Biochemist: The starting design is a 69-residue minibinder against a glutathione transferase from the grass family, Poaceae.

Target: MVDVWLEVENGHFSSAMSPIIFQTFVVPYFLGGKTDTKIVEENLEKLKTALDVYEARLSKFKYLAGDFVSLADISHVPAAYYLLGGPHASVLDAYPHVKAWIAEVLDRPSVKKVAQLMKMPSA

Starting design: MSDLEFFFRPFAFGAERGNERLYRFALFHIVVIAELLGMMPEIEREFKRKFPGYEKEWDEILKEFESEQ

Modelled complex:
Amino acid sequence: MVDVWLEVENGHFSSAMSPIIFQTFVVPYFLGGKTDTKIVEENLEKLKTALDVYEARLSKFKYLAGDFVSLADISHVPAAYYLLGGPHASVLDAYPHVKAWIAEVLDRPSVKKVAQLMKMPSA
Amino acid sequence: MSDLEFFFRPFAFGAERGNERLYRFALFHIVVIAELLGMMPEIEREFKRKFPGYEKEWDEILKEFESEQ
Repeated sequence: MVDVWLEVENGHFSSAMSPIIFQTFVVPYFLGGKTDTKIVEENLEKLKTALDVYEARLSKFKYLAGDFVSLADISHVPAAYYLLGGPHASVLDAYPHVKAWIAEVLDRPSVKKVAQLMKMPSA
Repeated sequence: MSDLEFFFRPFAFGAERGNERLYRFALFHIVVIAELLGMMPEIEREFKRKFPGYEKEWDEILKEFESEQ
């Protein structure tokens, strides 16, 4: 179960978040370009589709692989950090179990210690 | 891990274009991810295999990461 969730669902979440992160943070702050809002909007729709699946799962289990934390949860930290700290965090308002899960995982001491070293770009 | 490819992409994009600010920023995040997953040796090996001209930059960023913990 853990391996299936790690490979399949992490790929769906990460594949949607990667273009959003690139357009939101990399293009304007490192490339001097303008965010392509069409790319962001298309991938926000893909993200919401993935979050529908996550919300259903997390309404039944505390963590992705069951009622225990695993690498299936931890592997989501980089993308979740940028989602929660970026301009599209309000997407999570429709997904209360996902929102609570992200907050809980990011607040774990071992995760929090390392994840806080991830920096948001600034001009 | 197949999931690491999307984290390598901003590094590769910056490296291809000589954008040092971008590829160093991206590399620091790769090191953070490696620590989060408990896979530092594996990810270091894969990075250096894929980007052999950037081993010095990896070592520098890793030292920076270690000093900040």

How does it sit?

Structural biologist: All structures and outcomes here are computed predictions, not measurements. Binder helix 2 supplies most of the interface. Its R21, L22 and F25 gather around target F30, H29 hydrogen-bonds to target Y82, and V32, I33, L36 and L37 meet target M118, P78, V114 and S75, respectively. From helix 1, F6 touches target S18 and F13 target F22 and L31. From helix 4, F65 rests on target L117.

Biochemist: What do D3H and R21L do together?

Structural biologist: Predicted binding is essentially unchanged, so the start remains the running best. Binder position 3 only grazes the target either way. L21 loses arginine's hydrogen bond to the target's Y29 backbone but still lies against F30.

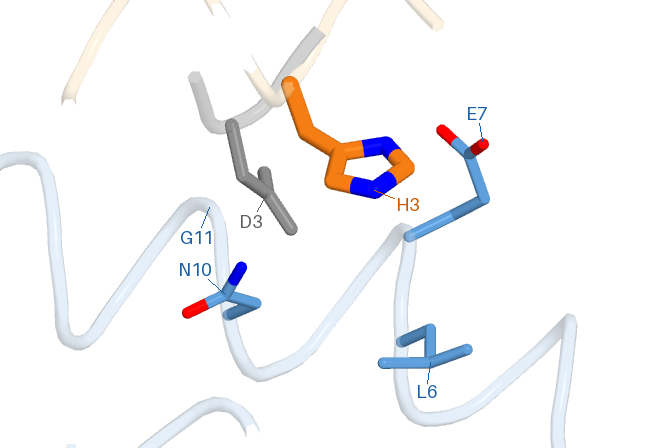
D3H, with the old side chain gray, the new one orange, and target L6, E7, N10 and G11 blue. In every panel, a dashed line is a polar contact in that particular model; a bond that most other predictions lack is treated as absent in the text.

Biochemist: And V32A, in helix 2?

Structural biologist: This mutant is predicted to bind more tightly and becomes the running best. Alanine still touches target M118, and the pose shifts: binder F6 gains target I21 and P78, and D3 gains target S75, while E35 eases off target V114. The smaller side chain may let the helices settle differently.

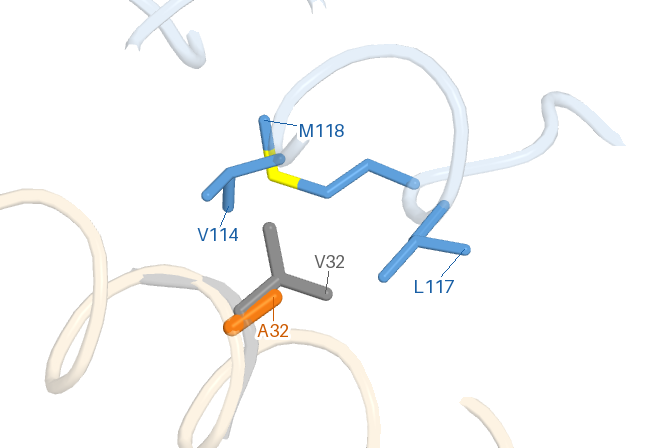
V32A beside target V114, L117 and M118.

Biochemist: What about H29Y with A32L?

Structural biologist: The modelled interaction gets much weaker, with no reliable placement of the binder. H29 had hydrogen-bonded to target Y82 and shared target M118 with A32. Larger side chains could crowd that patch, though neither replacement can be singled out.

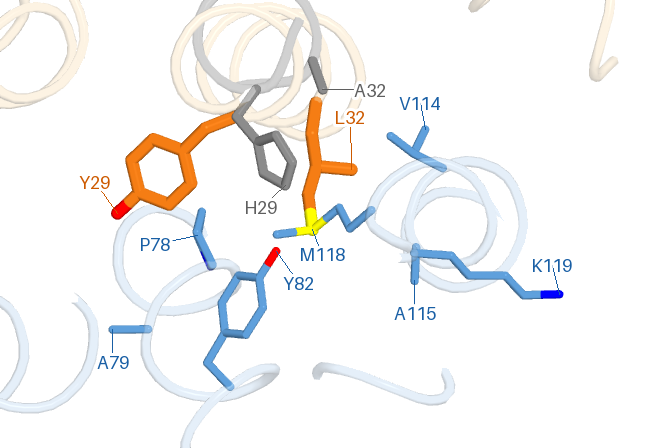
H29Y and A32L near target P78, Y82, V114 and M118.

Biochemist: How does F6H with L37T fare?

Structural biologist: Predicted binding is far weaker, and the pose becomes uncertain. Binder F6 had nestled among target M17, S18, I21 and P78, while L37 met target I74 and S75. Both replacements are smaller and more polar, so they probably cover these surfaces less well.

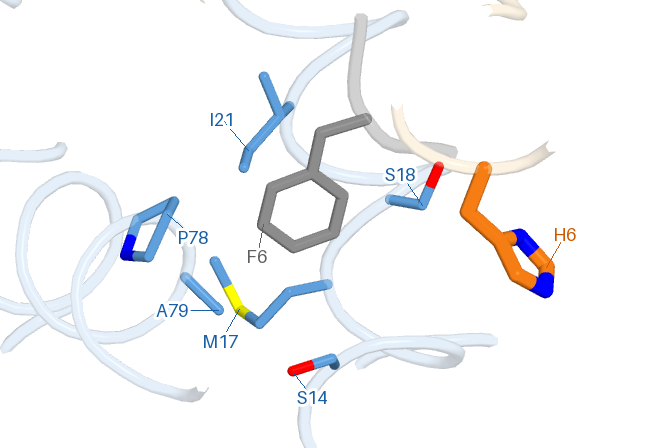
F6H overlaid on the earlier pose, with target M17, S18, I21 and P78.

Biochemist: Suppose A32E comes alone?

Structural biologist: It is predicted to destabilize the complex greatly, leaving no dependable pose. Alanine sat against target M118, and glutamate brings both bulk and a charge that is likely costly to bury there.

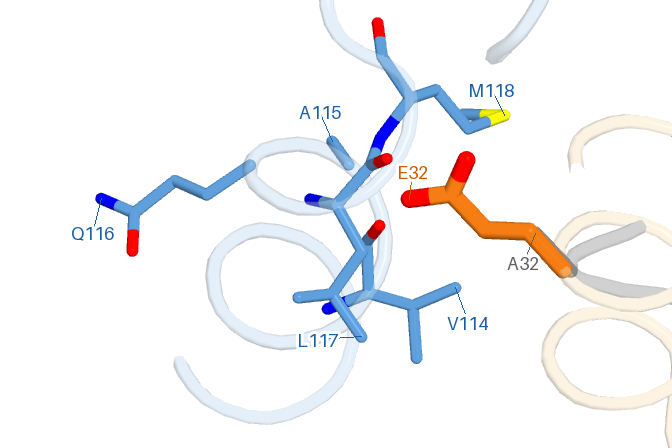
A32E overlaid on the earlier pose, near target V114, L117 and M118.

Biochemist: What happens with S2Q, near the binder's N-terminus?

Structural biologist: The modelled interaction stays about the same, and the replacement is not kept. Serine only brushed target N10 and S14, and glutamine finds no lasting partner.

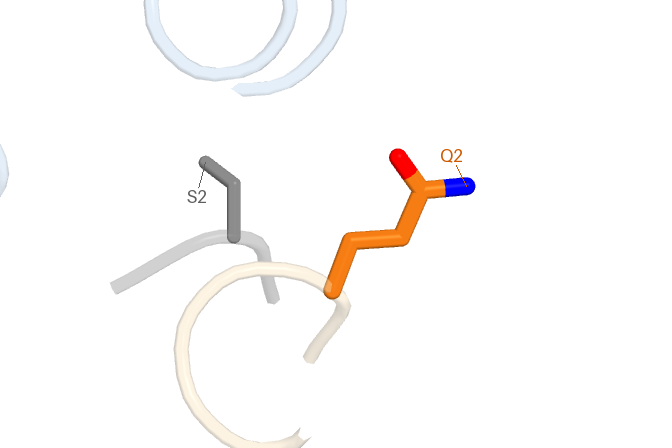
S2Q, with the old binder overlaid on the new pose.

Biochemist: And F25P, within helix 2?

Structural biologist: That mutant is predicted to bind far more weakly and cannot be placed with confidence. The phenylalanine had lain against target F30 and P121. Proline removes the aromatic ring and lacks the backbone NH a helix uses, so both packing and fold may suffer.

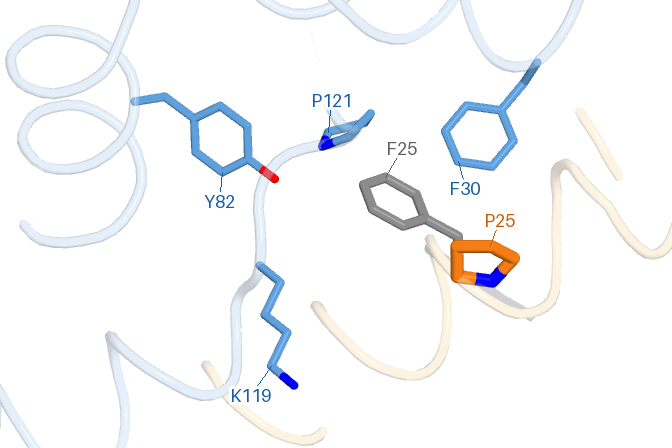
F25P overlaid on the earlier pose, near target F30, Y82 and P121.

Biochemist: What does E35L do?

Structural biologist: Predicted binding is much weaker, with no trustworthy pose. Binder E35 only skimmed target V114, so its contacts do not explain the loss.

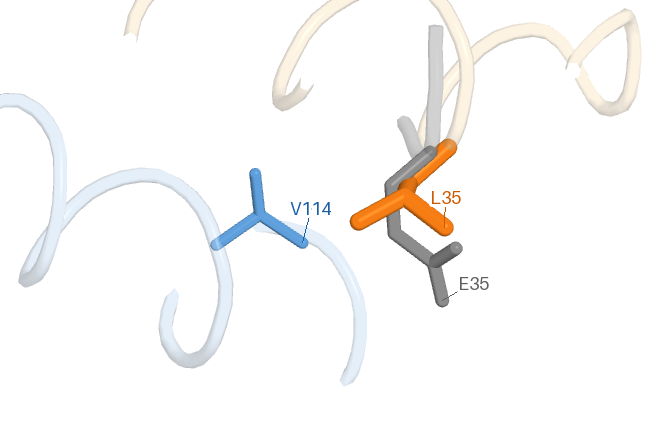
E35L beside target V114.

Biochemist: How about S2Y with F65N?

Structural biologist: The pair is predicted to destabilize the complex severely, and the binder's placement is unresolved. Polar asparagine is a poor substitute for F65's ring against target L117. That is a plausible cause, but the bulky tyrosine at binder position 2 may contribute.

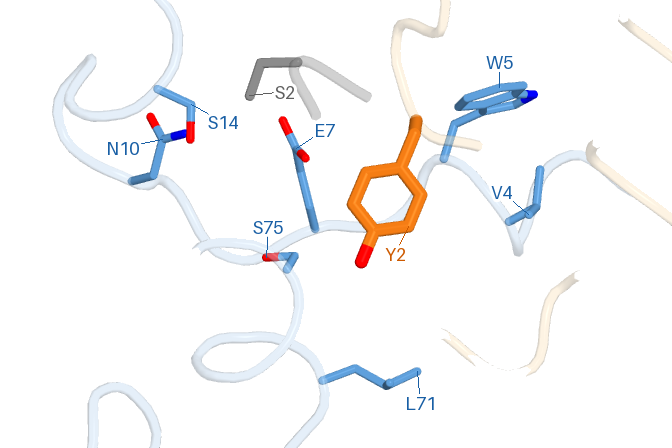
S2Y overlaid on the earlier pose, near target N10, S14 and S75.

Biochemist: And E44K, in helix 3?

Structural biologist: Predicted binding is stronger, making this the running best, with V32A retained. Neither side chain has a steady contact with the target, so the interface offers no direct explanation for the benefit of reversing this charge.

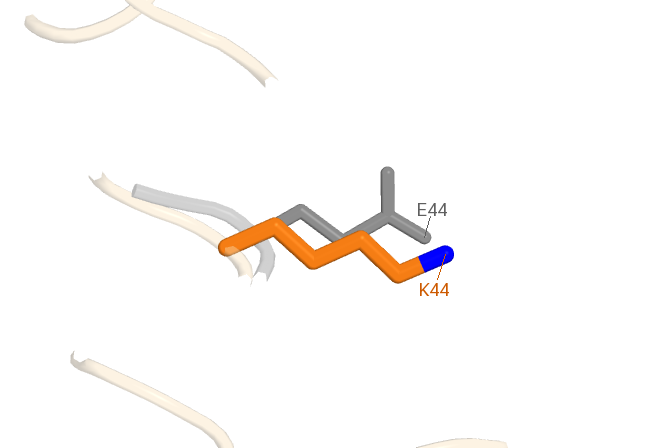
E44K, with no target residue near enough to draw.

Biochemist: What comes of P10L with E55A?

Structural biologist: The modelled interaction gets stronger, and both join the running best. In helix 1, proline touched target V26, whereas leucine reaches F22 as well. Binder M1 and D3 gain hydrogen bonds to the target, though F6 leaves target M17, P78 and A79. Binder position 55 stays off the interface. Leucine may improve both hydrophobic coverage and the helix, but its effect is not isolated.

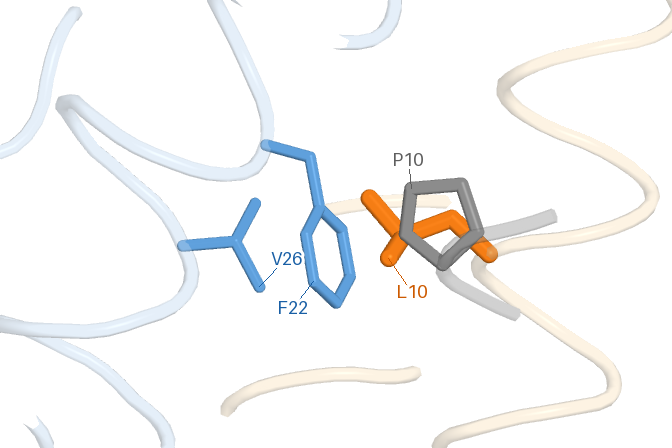
P10L beside target F22 and V26.

Biochemist: What does F6Y do on that background?

Structural biologist: It is predicted to bind more weakly. Binder F6 contacted target S18, I21 and F22, while tyrosine keeps only S18. The added hydroxyl seems ill suited to this largely nonpolar patch.

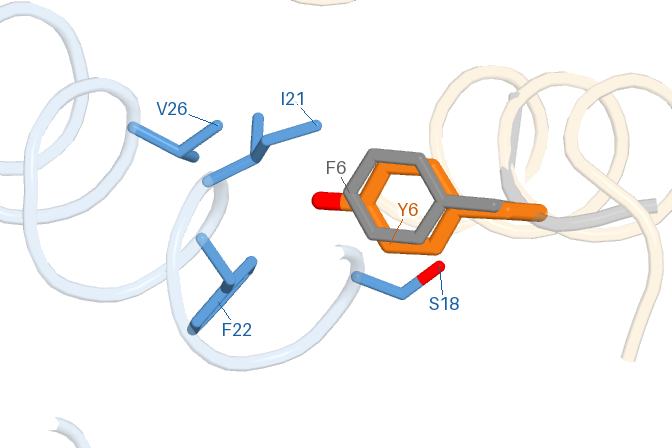
F6Y near target S18, I21, F22 and V26.

Biochemist: And F6M with F65A?

Structural biologist: Predicted binding is weaker. Methionine holds target S18 and I21 but misses F22. Alanine keeps target L117 but cannot reach K113 and V114 as F65 did. Losing either ring could account for the result.

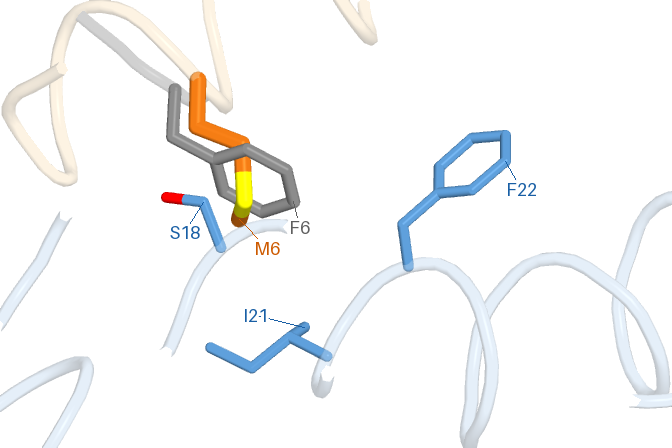
F6M beside target S18, I21 and F22.

Biochemist: How does R21G with E35R turn out?

Structural biologist: The modelled interaction gets weaker. Glycine gives up the hydrogen bond to the target's Y29 backbone and most of the contact with F30. In the running best, E35 forms a salt bridge with target K113, which arginine loses and may turn into repulsion. Either replacement could be responsible.

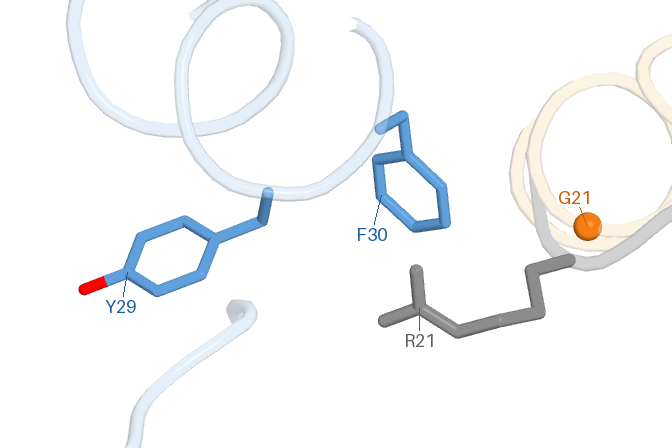
R21G beside target Y29 and F30.

Biochemist: What about A32E paired with E35A?

Structural biologist: Together they are predicted to destabilize the complex. Binder E32 keeps target V114 and M118 but loses L117, while A35 loses both the salt bridge to target K113 and the contact with V114. In effect, the negative charge moves from beside a lysine to a hydrophobic patch, probably a poor trade.

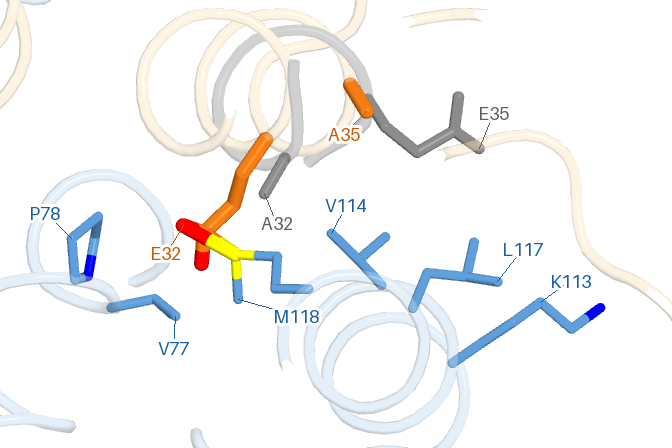
A32E and E35A near target K113, V114, L117 and M118.

Biochemist: And L22A with E68I?

Structural biologist: This mutant is predicted to bind more weakly. Alanine retains target F30 but falls short of V26, while isoleucine makes closer contact with target Q116. The loss at binder position 22 may outweigh that gain, though the effects cannot be separated.

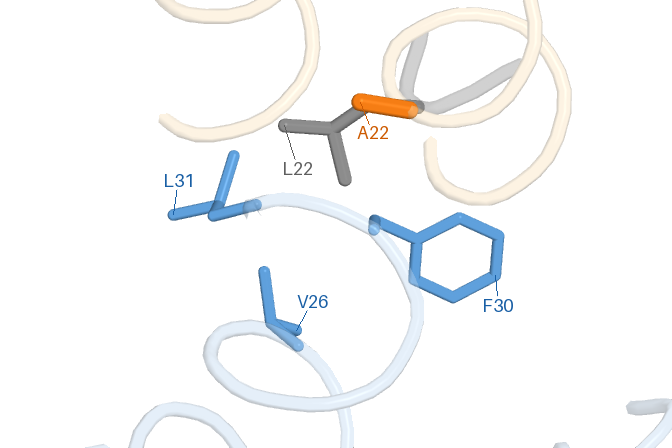
L22A near target V26, F30 and L31.

Biochemist: What does L22Y do?

Structural biologist: Predicted binding is far weaker, and no convincing pose emerges. Leucine fitted against target V26 and F30, where tyrosine may be too large or too polar.

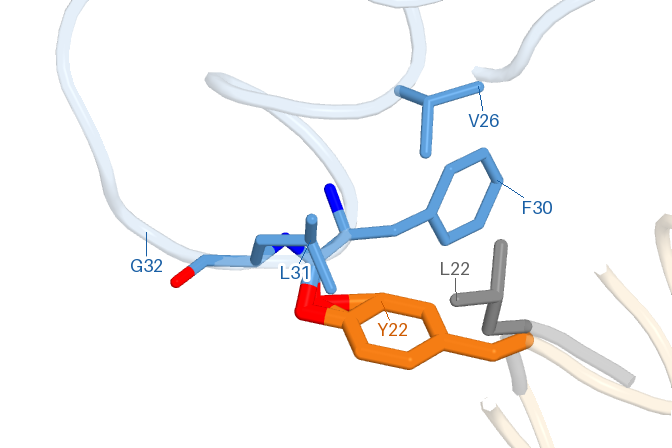
L22Y near target V26, F30, L31 and G32.

Biochemist: Which design is best overall?

Structural biologist: The one carrying P10L, V32A, E44K and E55A. It is predicted to bind far more tightly than the start, with a confidently modelled interface.

Final design: MSDLEFFFRLFAFGAERGNERLYRFALFHIVAIAELLGMMPEIKREFKRKFPGYAKEWDEILKEFESEQ

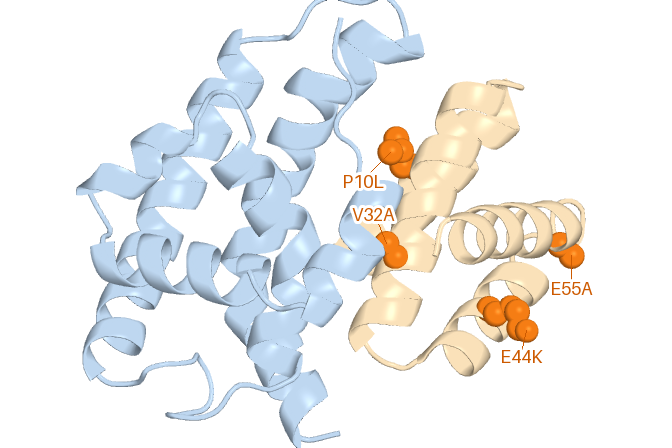
The final complex, with the target pale blue, the binder pale orange and side chains that differ from the start as orange spheres.

Biochemist: So what does this target want from a binder?

Structural biologist: The predictions favor hydrophobic side chains matched in size to each patch. On helix 1, that means phenylalanine at 6 and probably leucine at 10, covering target I21, F22 and V26. On helix 2, they favor leucine at 22 and phenylalanine at 25 around target F30, and a small alanine at 32 against target M118. Binder F65 covers target V114 and L117. Binder F13, F28, I33 and L36 add further packing, though no mutant tests them.

The favored design also keeps polar links: binder H29 to target Y82, E35 to target K113, and R21 to the target's Y29 backbone, although a mutant with leucine at 21 fares about as well. Lysine at binder position 44 helps for reasons the contacts do not reveal.

The predictions argue against proline at binder position 25, glutamate at 32, tyrosine at 6 or 22, and replacing E35. Paired replacements suggest, less firmly, avoiding extra bulk at 29 and 32 and smaller side chains at 22, 37 and 65.